A phenylalanine on a loop of the target, a thioesterase from Rhodospirillales, marks the middle of this site, with a helix to one side and the edge of a β-sheet to the other. The binder is a 71-residue minibinder.

Target sequence: MPTRLFSHEHRVHFGDSDAARIVYTPRFLEYAMEALEIFMADIIGFDWYHMNVAHGFGTPFVKVEMEMLAPLRPGDRVCVHVFVDKVGNSSLHFSTRGLRHDGELCFSTRFVCVVADQDAGKSIPIPAPMRARLDAYRSLCLEYAS

Starting binder: MSAQQRLLLIMVELMAEKGNKVTMDMEDPESLEDHIAYYRRMLAEATDPRLREIIEEMIAELEERARRAAQ

Modelled complex:
Amino acid sequence: MPTRLFSHEHRVHFGDSDAARIVYTPRFLEYAMEALEIFMADIIGFDWYHMNVAHGFGTPFVKVEMEMLAPLRPGDRVCVHVFVDKVGNSSLHFSTRGLRHDGELCFSTRFVCVVADQDAGKSIPIPAPMRARLDAYRSLCLEYAS
Amino acid sequence: MSAQQRLLLIMVELMAEKGNKVTMDMEDPESLEDHIAYYRRMLAEATDPRLREIIEEMIAELEERARRAAQ
């Protein structure tokens, strides 16, 4: 388990922006989902692709909220911080915050996922090894906030 | 990128044209049949061709799972 909260840095490229040189909204969500995917694989040890393909389990999203607060432009760097807000019986509650290199908050996203048996189409309890690591990281999140 | 992730990106693009805050709420799964019904309702209201295509892909995947589960 890391001693610091997880974050993932993106460099904004021209391909990420519209003709007005501002990153358009789907890219913010894309940055957030990429950070969450890396977090799950590297910190929680739950590779979404491998678990889905090999075992028929997944973590489908059941809720996504996003707030766009400030623009990103080509050449900017944005650091996406991942927080575990709640670990339910079957549900995983994450938030992400996209901070520009000058410290400005550019976007905030909340995700709710469920662990599901994809063949049955039904949520299942979070596997114990996964829960243990999520709980440990959430404790780190709580320490950081206090 | 999963089909759901692609769906979410298209939905964010379409909804963000109307403001700086977007909320998408998808029903908790209780069965494959519930999933299929949810996406069929969404398809009935969808007009964007990209959105329709990905919803149809998701329905087809769920229907295939349902056929396998019935064997």

The binder's first helix lies against target P26, L29, M33 and F61, while its strand pairs with the target's edge from V62 to M68. Its following loop and second helix reach the target loop around G121. Every structure and change in binding here is computed, not measured. Each trial mutates the working design, meaning the best binder so far, and is compared with it.

Trial 1 is L to W at position 8, where the first-helix leucine packs against target F61 and V64. The variant underperforms in silico. It has no reliable pose, and the indole may be too large for this space.

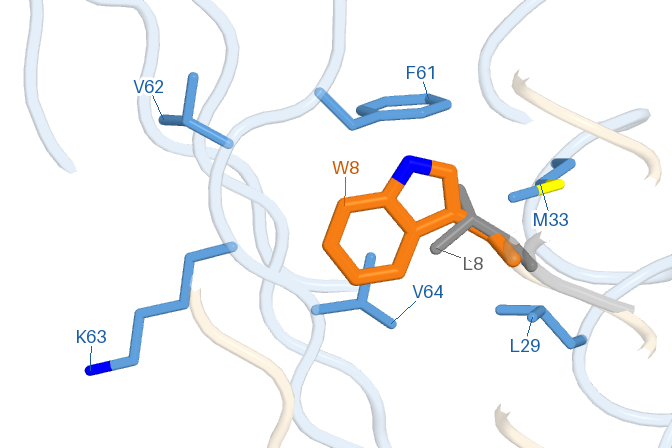
L to W at position 8 near target F61 and V64, with the old side chain gray, the new one orange and target residues blue. Dashes in these pictures mark polar contacts in a single prediction; a bond that most other predictions lack is treated as absent in the text.

Trial 2 takes that same leucine off target F61 and V64 with L to Y at position 8. This is predicted to be very harmful. Placement is again uncertain, suggesting that a rigid ring fits poorly here.

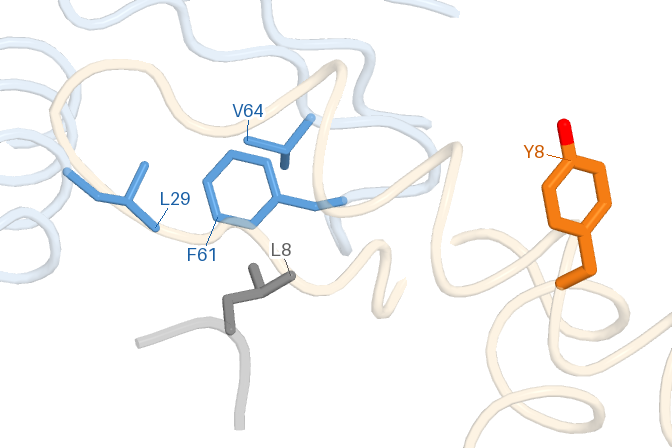
L to Y at position 8, overlaid on the earlier pose, with target L29, F61 and V64.

Trial 3 is E to V at position 30, a loop residue grazing target G121 and K122. Predicted binding hardly moves. Valine gains a backbone hydrogen bond to G121, but the mutation is not kept.

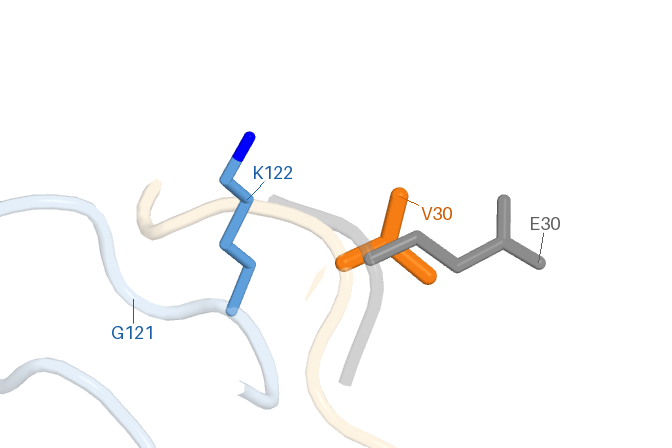
E to V at position 30 beside target G121 and K122.

Trial 4 combines V to T at position 12, T to I at position 23 and M to Y at position 26. The valine touches target T25 and L29, the threonine E65, and the methionine V62. The combination badly underperforms in silico. Without a dependable pose, the cause is unresolved.

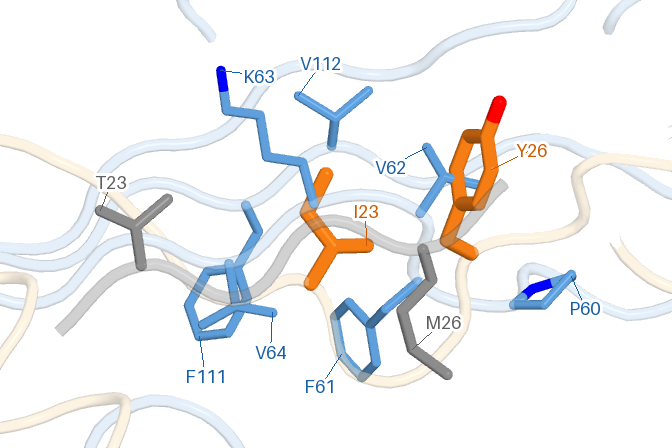
M to Y at position 26 and T to I at position 23, overlaid on the earlier pose, near target F61 to V64.

Trial 5 makes L to R at position 9, E to F at position 13 and K to W at position 21. The leucine covers target P26, L29, E30 and M33, the glutamate meets P26, and the lysine skims M66 to M68. The set is predicted to be harmful. No clear pose emerges, and a charge on that largely nonpolar helix patch is one suspect.

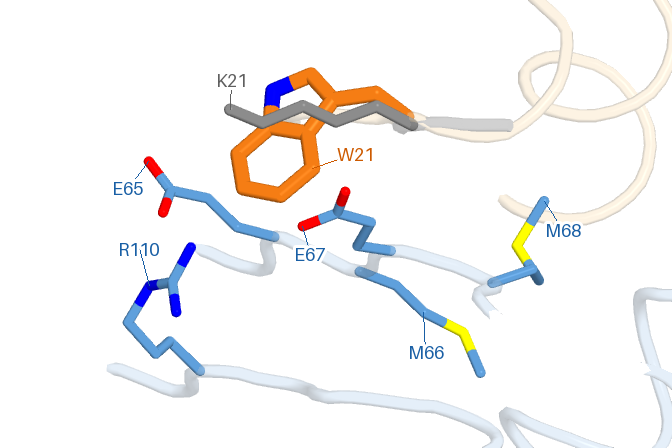
K to W at position 21 near target E65 to M68.

Trial 6 brings Q to R at position 4, L to R at position 8 and P to V at position 29. The glutamine lies on target P60 and F61, hydrogen bonding to the latter's backbone; the leucine touches F61 and V64, and the proline V114. In silico, the variant underperforms by a wide margin. It cannot be placed reliably, perhaps because arginine is costly to bury beside F61.

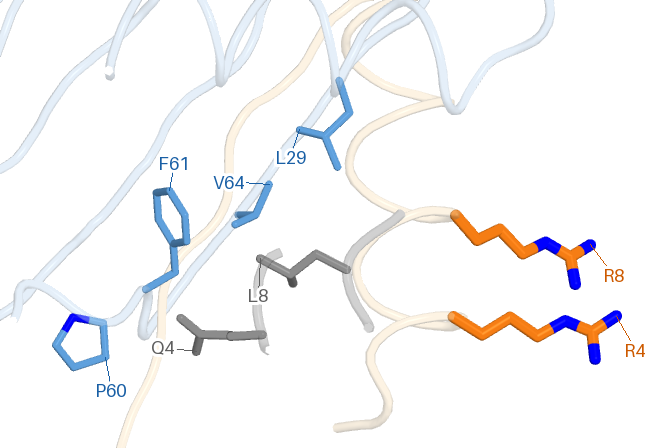
Q to R at position 4 and L to R at position 8, overlaid on the earlier pose, near target P60, F61 and V64.

Trial 7 is L to M at position 9, facing target P26, L29, E30 and M33. The swap is predicted to be harmless, without improving anything. Methionine keeps those contacts except M33, so a similar hydrophobe seems adequate. Leucine stays.

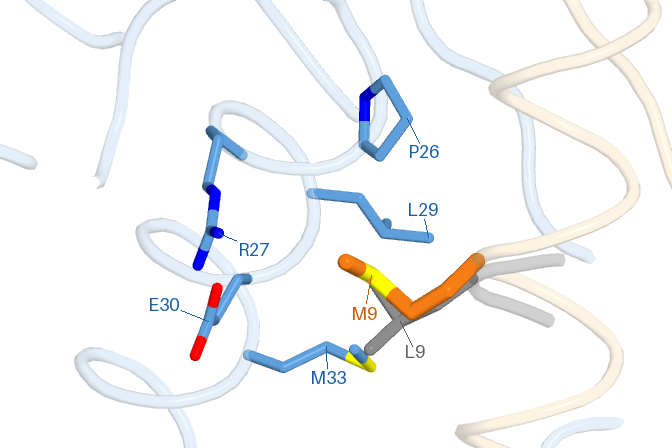
L to M at position 9 against target P26, L29, E30 and M33.

Trial 8 is M to I at position 24, a strand residue that packs on target V64 and pairs with its backbone. It strongly outperforms in silico and becomes the working design. The backbone bond survives while the packing goes, and binder L8 and D28 pick up target M33 and V62, respectively. Those shifts hardly explain the gain; β-branched isoleucine may steady the strand.

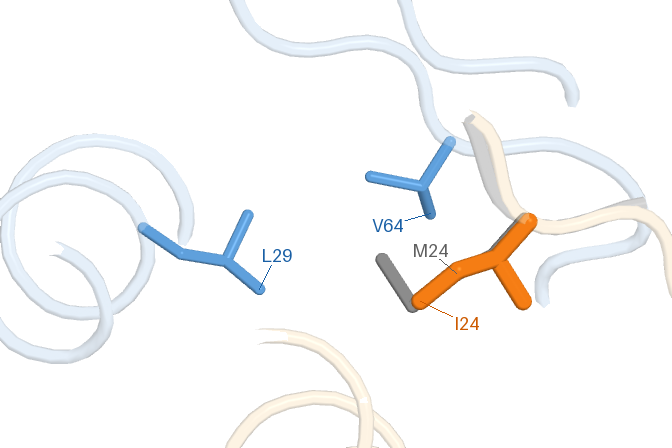
M to I at position 24 near target L29 and V64.

Trial 9 joins T to I at position 23, M to V at position 26 and S to L at position 31. The old residues touch target E65, V62 and, faintly, A120 and G121, respectively. Together they are predicted to be very harmful. The strand-side contacts persist, but binder L31 finds no steady partner and L32 loses target D119, so the loop may sit less well.

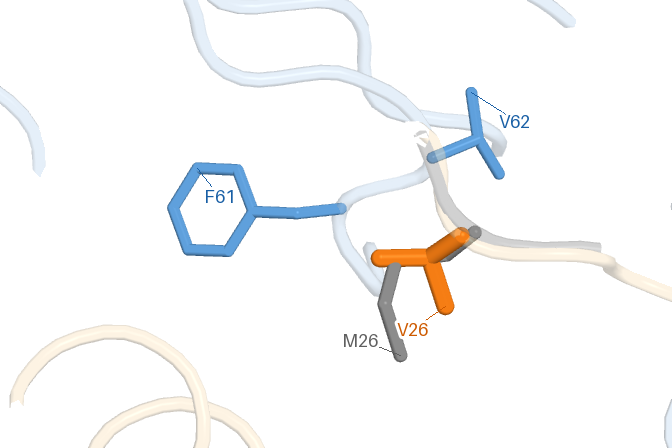
M to V at position 26 beside target F61 and V62.

Trial 10 is E to S at position 30, which brushes target A120 to K122. The change is neutral in silico and is dropped. Like valine, serine bonds to G121 through its backbone, suggesting this side chain matters little.

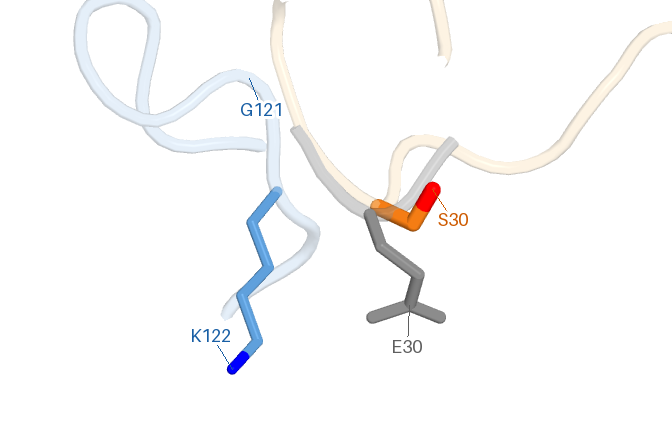
E to S at position 30 beside target G121 and K122.

Trial 11 has D to W at position 25, E to Q at position 27 and E to V at position 30. The aspartate forms a salt bridge with target K63, while the glutamates graze V62 and the G121 loop. This variant underperforms in silico. Tryptophan still packs on K63 but cannot pair with its charge, a plausible cost that new contacts from binder P29 do not offset.

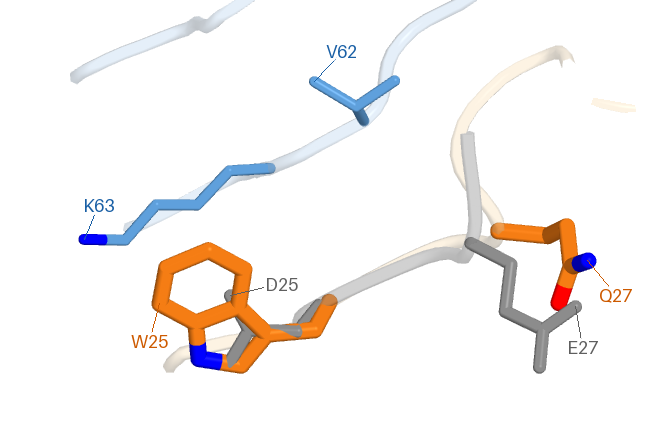
D to W at position 25 and E to Q at position 27 by target V62 and K63.

Trial 12 makes L to Y at position 8, A to Q at position 16 and N to R at position 20. The leucine contacts target M33, F61 and V64, the alanine T25, and the asparagine hydrogen bonds with M68. Considerable harm is predicted. The pose is unreliable, and the tyrosine could suffice to explain that, given trial 2.

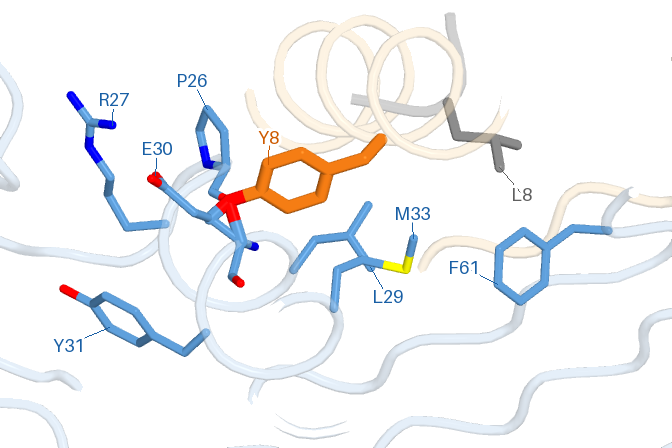
L to Y at position 8 near target L29, M33 and F61.

Trial 13 tries L to K at position 8, K to R at position 21 and D to R at position 28. These sit on target M33, F61 and V64, on E67, and on V62 and V114, respectively. The result heavily underperforms in silico. No trustworthy pose remains; burying lysine is a likely, though unisolated, problem.

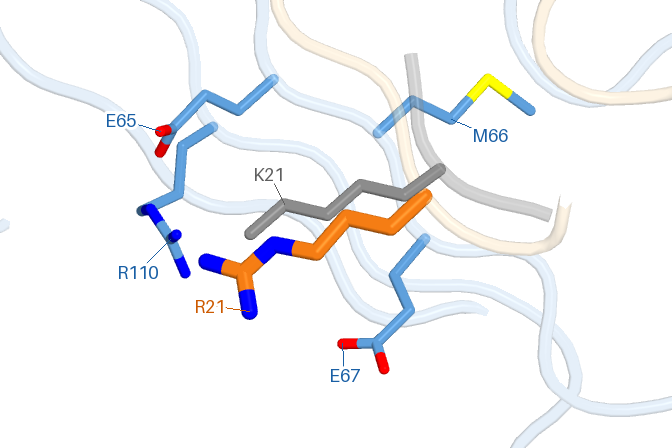
K to R at position 21 near target E65 to E67.

Trial 14 is M to L at position 26, which packs on target V62 and bonds to its backbone. The prediction is that it is harmful. Leucine retains both interactions, but binder D28, L32 and R65 lose packing on target V62, D119 and Q118, hinting at a shift in seating.

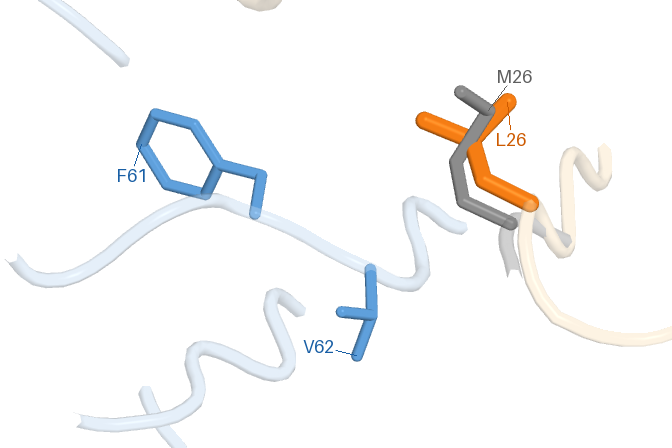
M to L at position 26 beside target F61 and V62.

Trial 15 is A to S at position 16, resting on target T25. It is predicted to be harmless but no better. Serine, similarly small, keeps the contact and is not adopted.

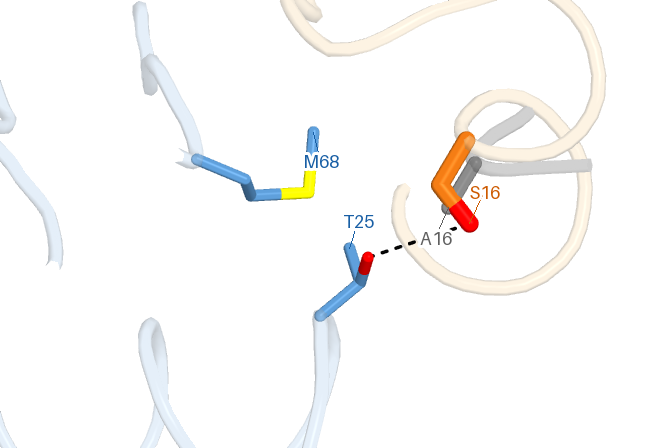
A to S at position 16 near target T25 and M68.

Trial 16 is L to A at position 9, now touching target P26, L29 and E30. Alanine underperforms in silico. It only just reaches L29 and E30, so the patch probably needs the length that leucine or methionine supplies.

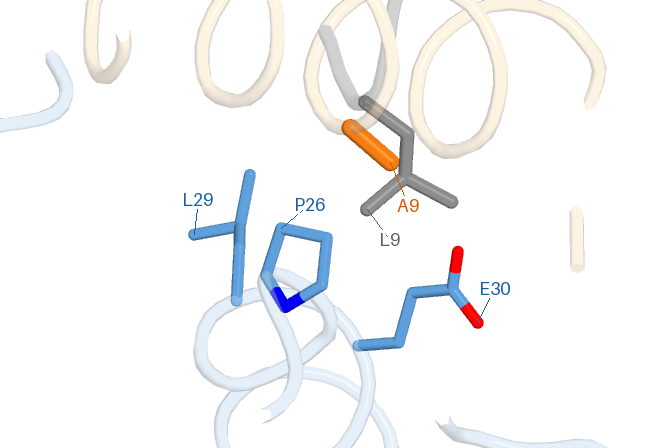
L to A at position 9 facing target P26, L29 and E30.

Trial 17 combines M to L at position 26, E to P at position 27 and H to Q at position 35. The methionine holds target V62, the glutamate grazes it, and the second-helix histidine has no steady contact. The trio is predicted to be helpful and is carried forward. Leucine adds target F61, glutamine hydrogen bonds to the G121 backbone, and binder P29 gains V114 and A116. Since leucine alone underperforms, its partners probably matter, with proline perhaps stiffening the loop.

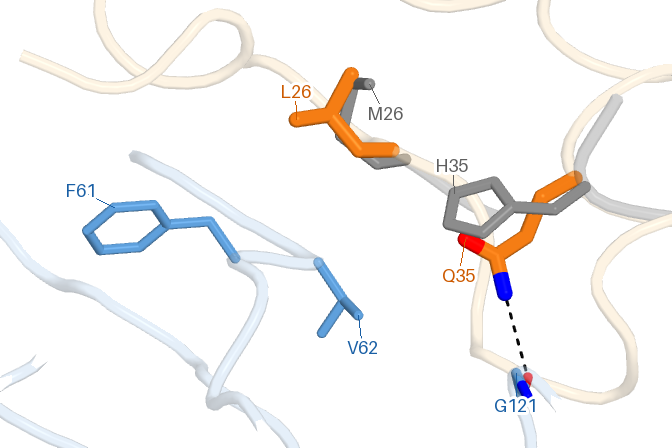
M to L at position 26 and H to Q at position 35 with target F61, V62 and G121.

Trial 18 repeats A to S at position 16, where alanine now touches target T25 and M68. Predicted binding stays level, so alanine remains. Serine hydrogen bonds to T25, but the M68 contact and binder K21's salt bridge to target E67 disappear, possibly cancelling the benefit.

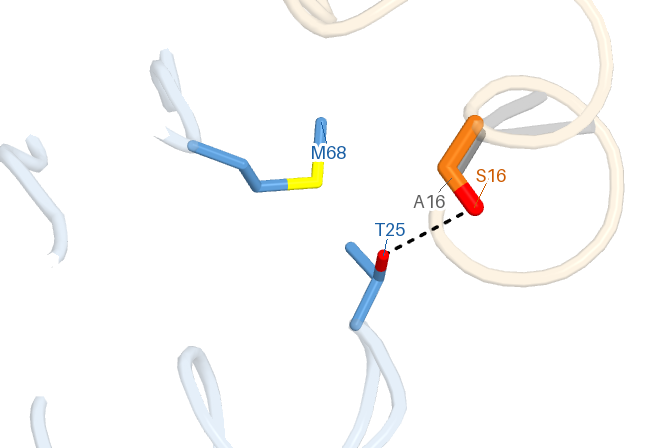
A to S at position 16 between target T25 and M68.

Trial 19 makes V to A at position 12, D to I at position 28 and E to R at position 56. The valine packs on target T25, L29 and M66, the aspartate skims V62, and the third-helix glutamate has no steady contact. This variant outperforms in silico and is kept. Isoleucine packs on V62, alanine barely reaches L29, and arginine stays off the target. Nonpolar cover for V62 may help, but no mutation is isolated.

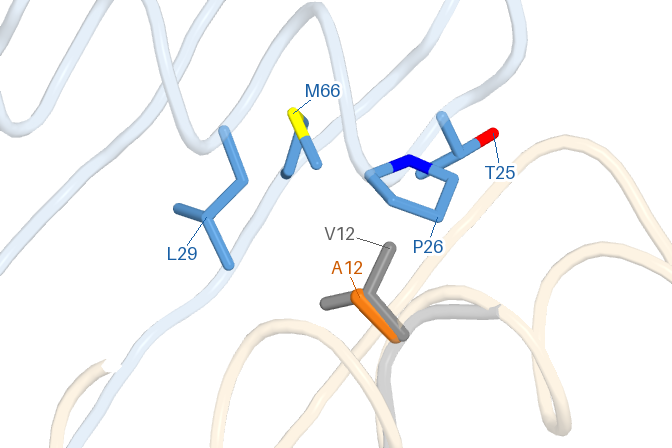
V to A at position 12 near target T25, P26, L29 and M66.

This is the best design overall, far outperforming the start in silico with a confidently modelled interface: MSAQQRLLLIMAELMAEKGNKVTIDLPIPESLEDQIAYYRRMLAEATDPRLREIIREMIAELEERARRAAQ

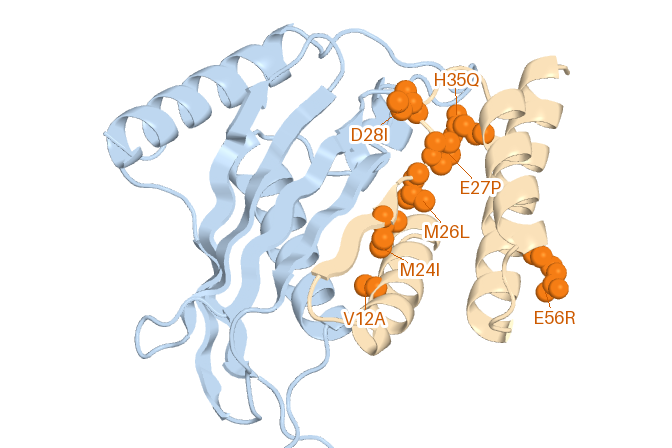
The final complex, target pale blue and binder pale orange, with side chains that differ from the start as orange spheres.

The predictions favor a binder that pairs its backbone with target V62, V64, M66 and M68. Isoleucine at binder position 24 gives the clearest single gain, and aspartate at 25 suits target K63. On the first helix, they favor leucine at 8 against target F61 and V64, and leucine or methionine at 9 over target P26 and L29. Avoid large rings at 8, alanine at 9, and probably positive charges at either.

Beyond the strand, the favored binder has L26 and I28 on target V62, P27 between them, and Q35 reaching target G121, though these gains come only in combinations. Binder position 16 accepts alanine or serine, and 30 tolerates varied side chains. An added hydrogen bond at either brings no predicted gain by itself.